A nanobody against an actinomycete cupin protein

The target is a cupin domain-containing protein from Actinomycetes, possibly one domain of a longer chain. All structures and binding effects here are computed predictions, not experimental findings.

Target sequence: MRIVRSTETRRTATPAAVMTTLASPTLGDAPFPLWRVEAAPGTAGPLHRVDAPQIWTLTAGTVTVEEGAVEGDTVEGGAAETGGEATELAAGDTLVIPAGQDRRFTPGPAGFTAIVAGPAGMRAAVPAAPDQLVDLAWAA

Starting nanobody (VHH) sequence: QVQLVESGGGLVRTGGSLRLSCAASGSNVIILSAKWYRQAPGLQREWIATIYLEGDIEYASSVEGRFTGSRENEETVYLYLNNLEPEDTAVYYCEVEIFLGTRNYWGQGTQVTVSS

Folding the sequences together gives this model.
């Protein structure tokens, strides 16, 4: 068995959130990544999708999750704008997100902390550019 | 790595127009938001507009109605400067937030000079 000590974890900070890799293929030889998300209050993240399923378990605070909030501005024409549903999650709740599901996270008044897992090699995109896949650096 | 290049500045007469460009380059670069600032000599940098990926645009009151932001694509945004006045003379900067990026990026600035 392998132990990843809390002093050995890998931290990746973005303007919106701090991602702490707890285990991954390159940290502890895990078959899939596990990381912690810590987000400050009130700032909505971008609408996005991931090409693999993810499991999110909240451990502190609250978050509102929206599904597919805005139709794209593509040249496709004729598409009606659709709104997504919004659901609040609290500490102890678990969200299972299918591959390709558009979502946006809005932290509640105290922000939130979550633990996230999914398959190795997952990538993300925005609805406006679905073929531009971006690696999740904290999951590698 | 991400490279951010600003362009479109120059010398223009009062009442003239310019189009500033802010272009990011790199593998799979997607601008989530682009903030335009300007700085005149001896003054503090002033926020003037924010262009979001989803299409929303915010303007400072000092430029609203005269300046228009737009997004060409995921890597390039514009700021159209119309009805320019000598008080608009400044170096214009673009700061971008990149999707899943670890920092924001700034351009080198582009000089706008408005003559009477």
């Amino acid at each position: 068995m392998r132990i990843v000590r809390s002093t050995e974890t890998r931290r990746t900070a973005t303007p919106a959130a701090v991602m702490t890799t707890l285990a991954s293929p390159t940290l502890g030889d895990a078959p899939f990544p596990l990381w912690r998300v810590e987000a400050a209050p009130g700032t909505a993240g971008p609408l996005h999708r991931v090409d693999a399923p993810q499991i999110w378990t909240l451990t502190a605070g609250t978050v509102t999750v929206e599904e597919g909030a805005v139709e794209g501005d593509t040249v496709e024409g004729g598409a009606a704008e659709t709104g997504g549903e919004a659901t609040e999650l609290a500490a102890g709740d678990t969200l299972v997100i299918p591959a390709g599901q558009d979502r946006r996270f809005t932290p509640g008044p105290a922000g939130f902390t979550a633990i996230v897992a999914g398959p190795a090699g997952m990538r993300a995109a925005v609805p406006a550019a679905p073929d531009q896949l971006v690696d999740l650096a904290w999951a590698a | 790595q991400v490279q951010l290049v600003e362009s479109g500045g120059g010398l223009v007469r009062t009442g003239g127009s310019l189009r500033l460009s802010c272009a990011a380059s790199g593998s799979n670069v997607i601008i989530l938001s682009a903030k335009w600032y300007r700085q005149a000599p001896g003054l503090q940098r002033e926020w003037i507009a924010t262009i979001y990926l989803e299409g929303d645009i915010e303007y400072a009151s000092s430029v609203e109605g005269r300046f228009t932001g737009s997004r060409e694509n995921e890597e390039t945004v514009y700021l159209y400067l119309n009805n320019l006045e000598p008080e608009d003379t400044a170096v214009y900067y673009c700061e971008v937030e990149i999707f899943l990026g670890t920092r924001n990026y700034w351009g080198q600035g582009t000089q706008v000079t408005v003559s009477s």

Numbering is sequential along each chain, not by an antibody scheme. The target's site is mostly loop, spanning T12–A16, A44–H48 and A124–W138, along with A79 and R104.

In the starting design, the binder's CDR3 places F99 against target P46, H48, A124, A125, V126 and V134, and L100 against V134, L136 and W138. In CDR1, N28 hydrogen-bonds to the target's L133 backbone, I30 meets V126 and Q132, and L32 meets P46. In CDR2, L53 touches target V126, while E54 bonds to the L47 backbone and forms a salt bridge with R104. Swaps are always in the binder, and each step is compared with the current lead, initially this design.

Step 1. I30L/L100V is predicted to be strongly deleterious. The swaps reshape the side chain against target V126 and Q132 and shorten the one reaching V134, L136 and W138. No reliable binding mode emerges, suggesting that hydrophobicity alone is not enough at one or both positions.

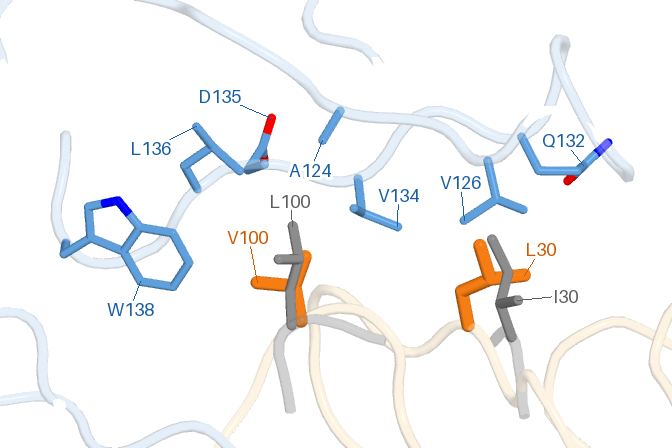
L100V and I30L near target V126, Q132, V134 and W138, with old side chains gray, new ones orange and target residues blue. These views use one predicted model apiece and draw its polar contacts as dashes; the text follows the consensus of the predictions, so the two can differ.

Step 2. For I30L/L100H, the predicted effect is also strongly deleterious. Histidine brings a polar ring to the leucine's nonpolar patch, and the binder's placement is again uncertain. Since both steps include I30L, neither isolates position 100.

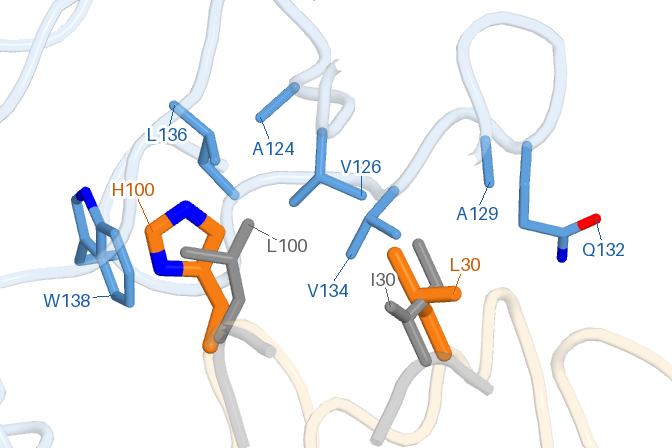
L100H and I30L near target V126, Q132, V134 and W138.

Step 3. V29W/L100I is predicted to be deleterious. A bulky ring replaces a valine that only brushes target Q132, and isoleucine moves the branch point of the side chain facing W138. Either could disturb the fit, but the complex is too uncertain to show which.

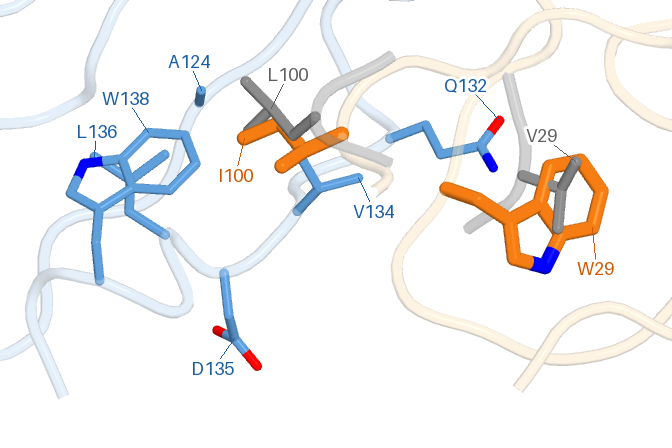
L100I and V29W near target Q132, V134, L136 and W138.

Step 4. N28G/E97D comes out as strongly deleterious in the prediction. Glycine removes the side chain that bonds to the target's L133 backbone, while aspartate shortens a CDR3 residue that grazes P15. No dependable complex results, perhaps because CDR1 loses an anchor and gains flexibility.

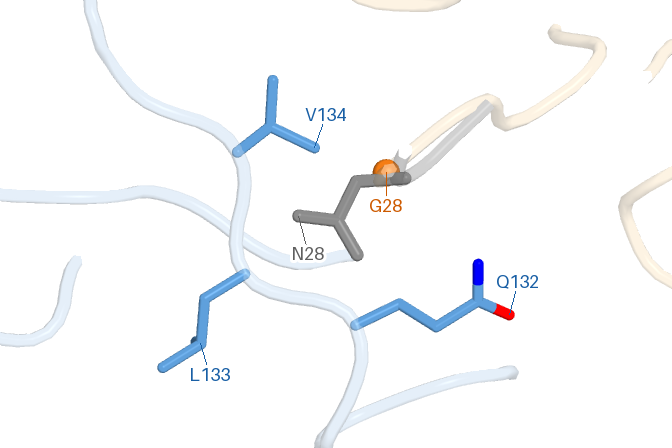
N28G, overlaid on the earlier design's pose, beside target Q132, L133 and V134.

Step 5. V29N/L32A/L53F/E54R is predicted to be highly deleterious. The new contacts cannot be trusted, but arginine would face target R104 with a like charge where glutamate forms a salt bridge. Less bulk against P46, more against V126 and a polar residue near Q132 may also contribute.

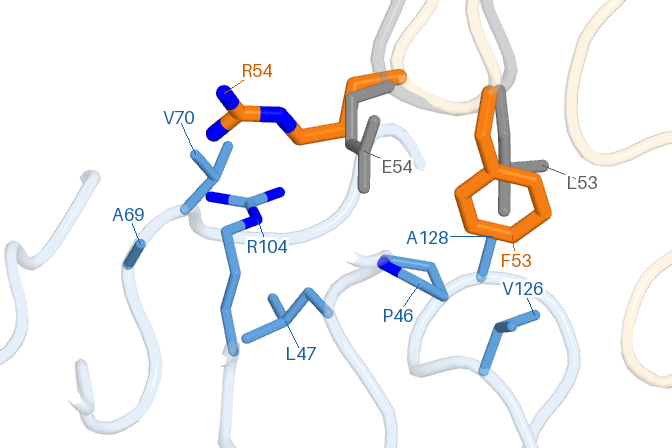
E54R and L53F, overlaid on the earlier design's pose, near target P46, L47, R104 and V126.

Step 6. L32Y/T102P is predicted to be beneficial and becomes the current lead. Tyrosine keeps the leucine's contact with target P46, reaches V126, and hydrogen-bonds to R104 and the L47 backbone. P102 lies lightly along target A13–P15, where threonine skims T12 and A13, and may stiffen CDR3. The binder's V29 also gains a backbone hydrogen bond to Q132, while L100 loses contact with L136. The gain cannot be assigned to either swap alone.

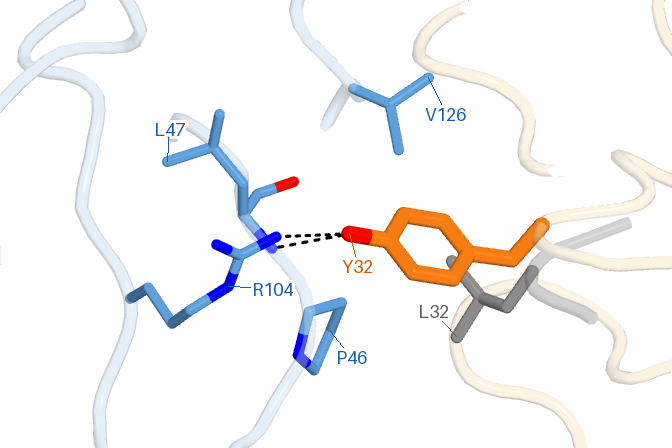
L32Y beside target P46, L47, R104 and V126.

Step 7. With V29P/Y32L, the prediction is again beneficial, and both swaps are carried forward. P29 retains the backbone bond to target Q132, while leucine gives up the tyrosine's hydrogen bonds and touches only P46. These contacts do not explain the gain. Proline may help shape CDR1, and the tyrosine's bonds appear dispensable.

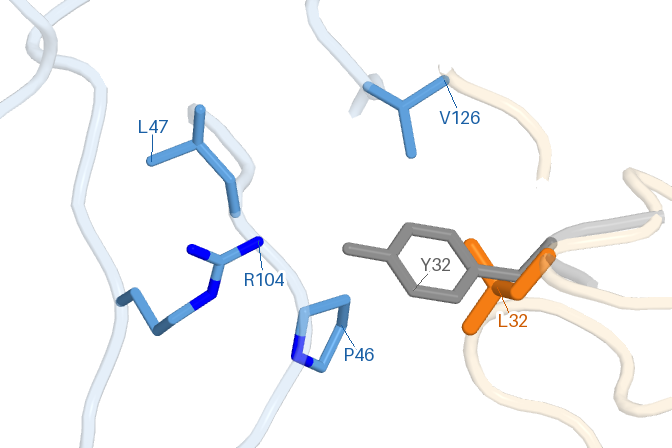
Y32L beside target P46, L47, R104 and V126.

Step 8. I30T/L32R/G101S/R103K is predicted to be strongly deleterious. Two hydrophobic side chains, against target Q132 and P46, become polar and charged respectively, and no credible binding mode remains. They are likelier causes than the CDR3 swaps, which alter only glancing contacts around target A13–P15.

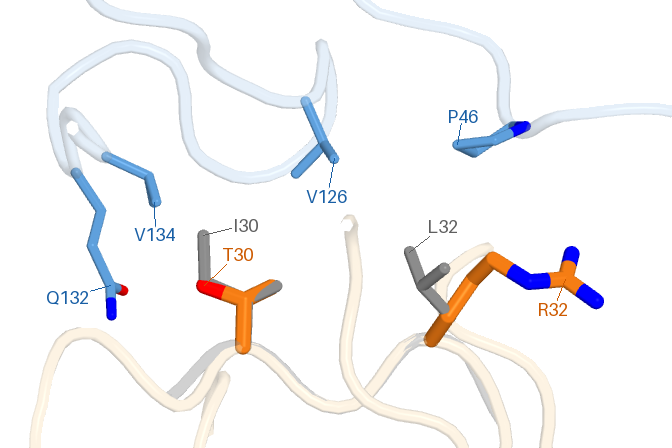
L32R and I30T, overlaid on the earlier design's pose, near target P46, V126, Q132 and V134.

Step 9. P29V/L32Y/G101S/R103G is predicted to be beneficial, making it the current lead. Tyrosine now touches target P15 as well as P46, without its earlier hydrogen bonds, and V29 keeps the backbone bond to Q132. S101 still skims A13–P15, and G103 brushes A13 where arginine brushes P15. In CDR2, L53 and E54 gain contact with target P46, and E54 regains its bond to L47. The binder loses the N28 bond to Q132, the L53 contact with A128 and the F99 contact with A125. This design differs from that of step 6 only by G101S/R103G, so that pair appears helpful, possibly by letting the loops settle differently.

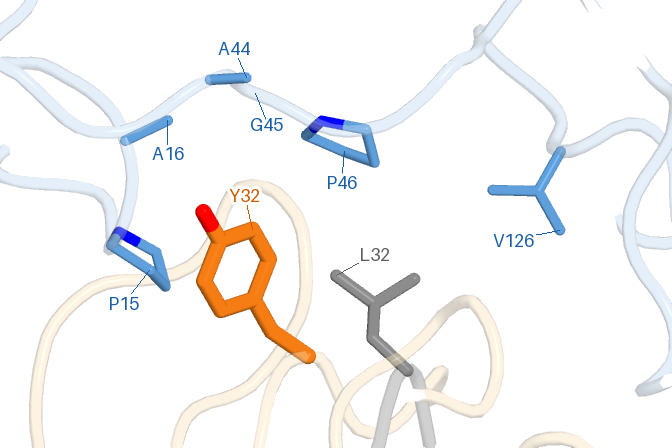
L32Y near target P15, A16, A44 and P46.

Step 10. F99D/L100I is predicted to be severely deleterious. Aspartate puts a charge where the ring fits among target P46, H48, A124 and V126, and the neighboring leucine changes shape. The binder no longer docks convincingly, plausibly because burying a carboxylate there is costly.

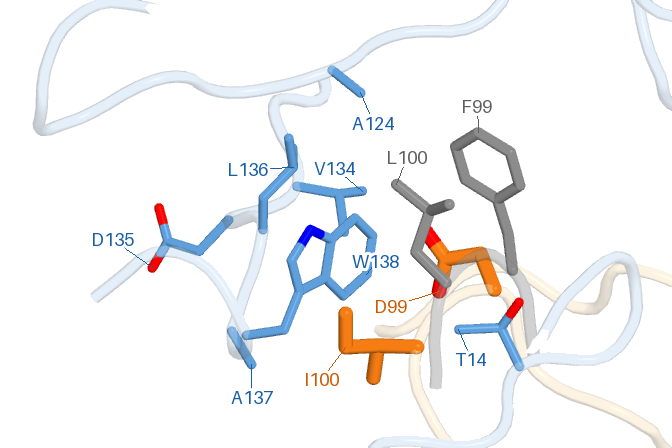
L100I and F99D, overlaid on the earlier design's pose, near target A124, V134, L136 and W138.

Step 11. The predicted effect of Y32F/G103L is deleterious. Phenylalanine preserves the contacts with target P15 and P46, while L103 loses glycine's faint touch on A13. The contacts explain little; the missing hydroxyl or reduced CDR3 flexibility could be responsible.

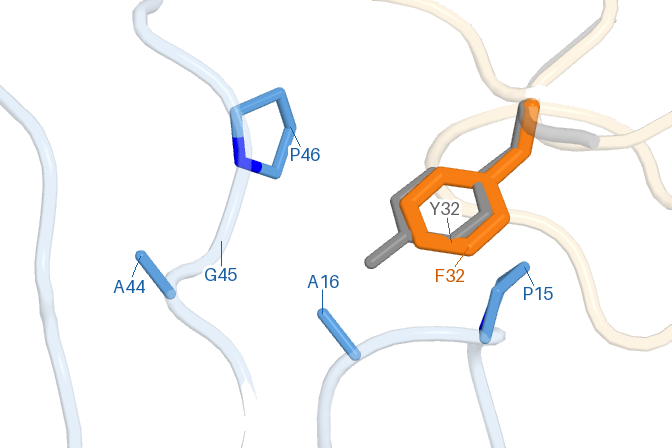
Y32F near target P15, A44 and P46.

Step 12. G55Q/L100N is predicted to be strongly deleterious. Binder position 55, in CDR2, makes no lasting contact either way. N100 keeps target W138 but loses V134, which F99 picks up, and L53 loses P46. A polar amide probably suits this nonpolar patch poorly, though replacing the glycine could also distort CDR2.

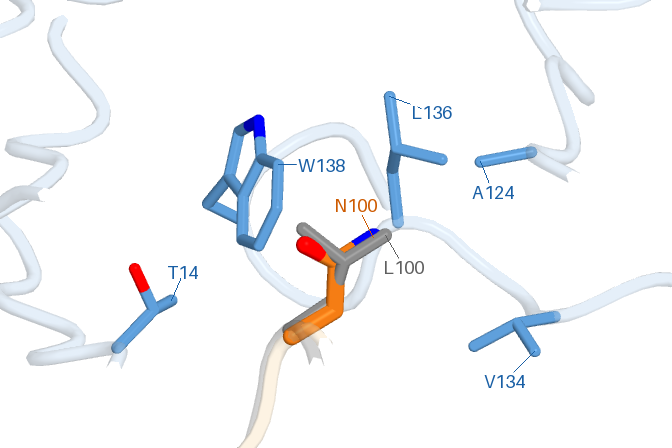
L100N near target V134, L136 and W138.

Step 13. Y32R/F99L registers as strongly deleterious in the prediction. It removes both aromatic rings that contact target P46, and the binder's position becomes uncertain. Arginine may be a poor partner for the prolines, and leucine may underfill the space beside H48.

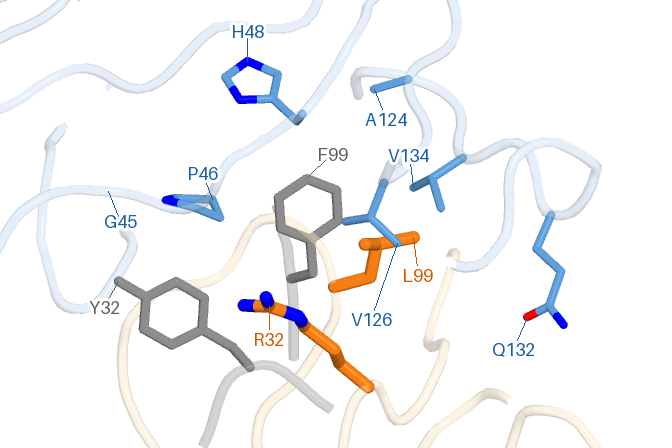
F99L and Y32R near target P46, H48, A124 and V126.

Step 14. L53R/L100K is predicted to be highly deleterious. Positive charges replace the leucines against target P46 and V126 and against V134 and W138. No trustworthy complex forms, consistent with these surfaces preferring nonpolar partners.

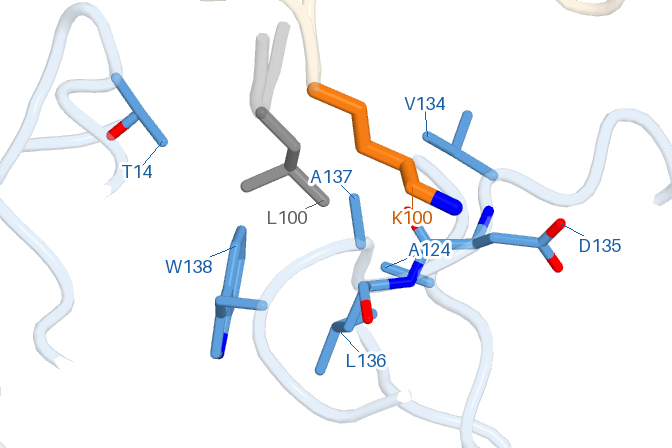
L100K, overlaid on the earlier design's pose, near target V134, L136 and W138.

Step 15. For V29A/Y32F/F99M/L100V, the prediction is strongly deleterious. All four new residues are nonpolar, yet the binding mode is unresolved. Flexible methionine and shorter valine may fail to fill the space between target P46 and W138, although the CDR1 swaps near Q132 and P15 could share the cost.

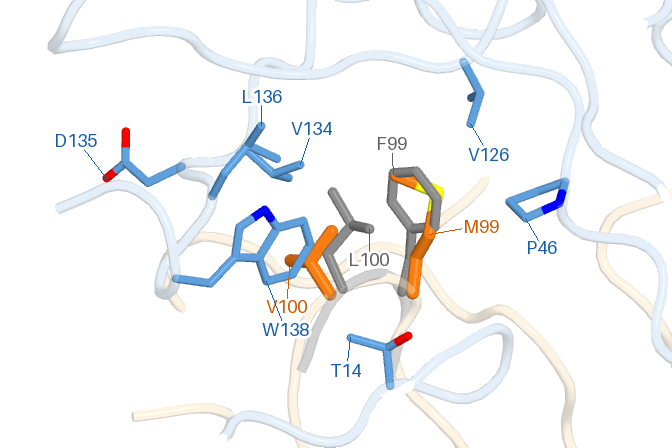
F99M and L100V near target P46, V126, V134 and W138.

The best design overall is that of step 9, carrying L32Y/G101S/T102P/R103G. It is predicted to bind far better than the start, with a confidently modelled interface.

Final sequence: QVQLVESGGGLVRTGGSLRLSCAASGSNVIIYSAKWYRQAPGLQREWIATIYLEGDIEYASSVEGRFTGSRENEETVYLYLNNLEPEDTAVYYCEVEIFLSPGNYWGQGTQVTVSS

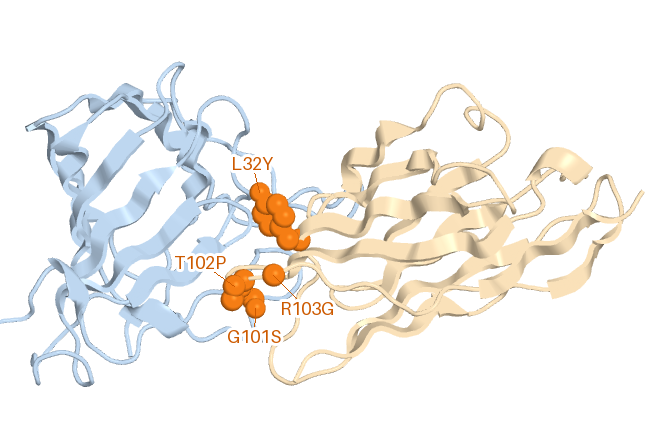
The final complex, with the target pale blue, the binder pale orange and side chains that differ from the start as orange spheres.

The predictions favor a hydrophobic core on the binder: F99 against target P46, H48, A124 and V126, L100 against V134 and W138, I30 against Q132 and V134, and L53 against P46 and V126. Binder position 32 accepts tyrosine or leucine over target P46, and an acidic E54 complements R104 and the L47 backbone. At the rim, the favored design has N28 against target L133 and V134, with the V29 backbone and framework E75 bonding to Q132. Its CDR3 carries the compact S101, P102 and G103 near the target's T12–P15 stretch.

The predictions argue against charged or polar residues in the core, a positive charge facing target R104, and even conservative replacements for binder F99 and L100. Because every step combines swaps, these single-position preferences remain inferences.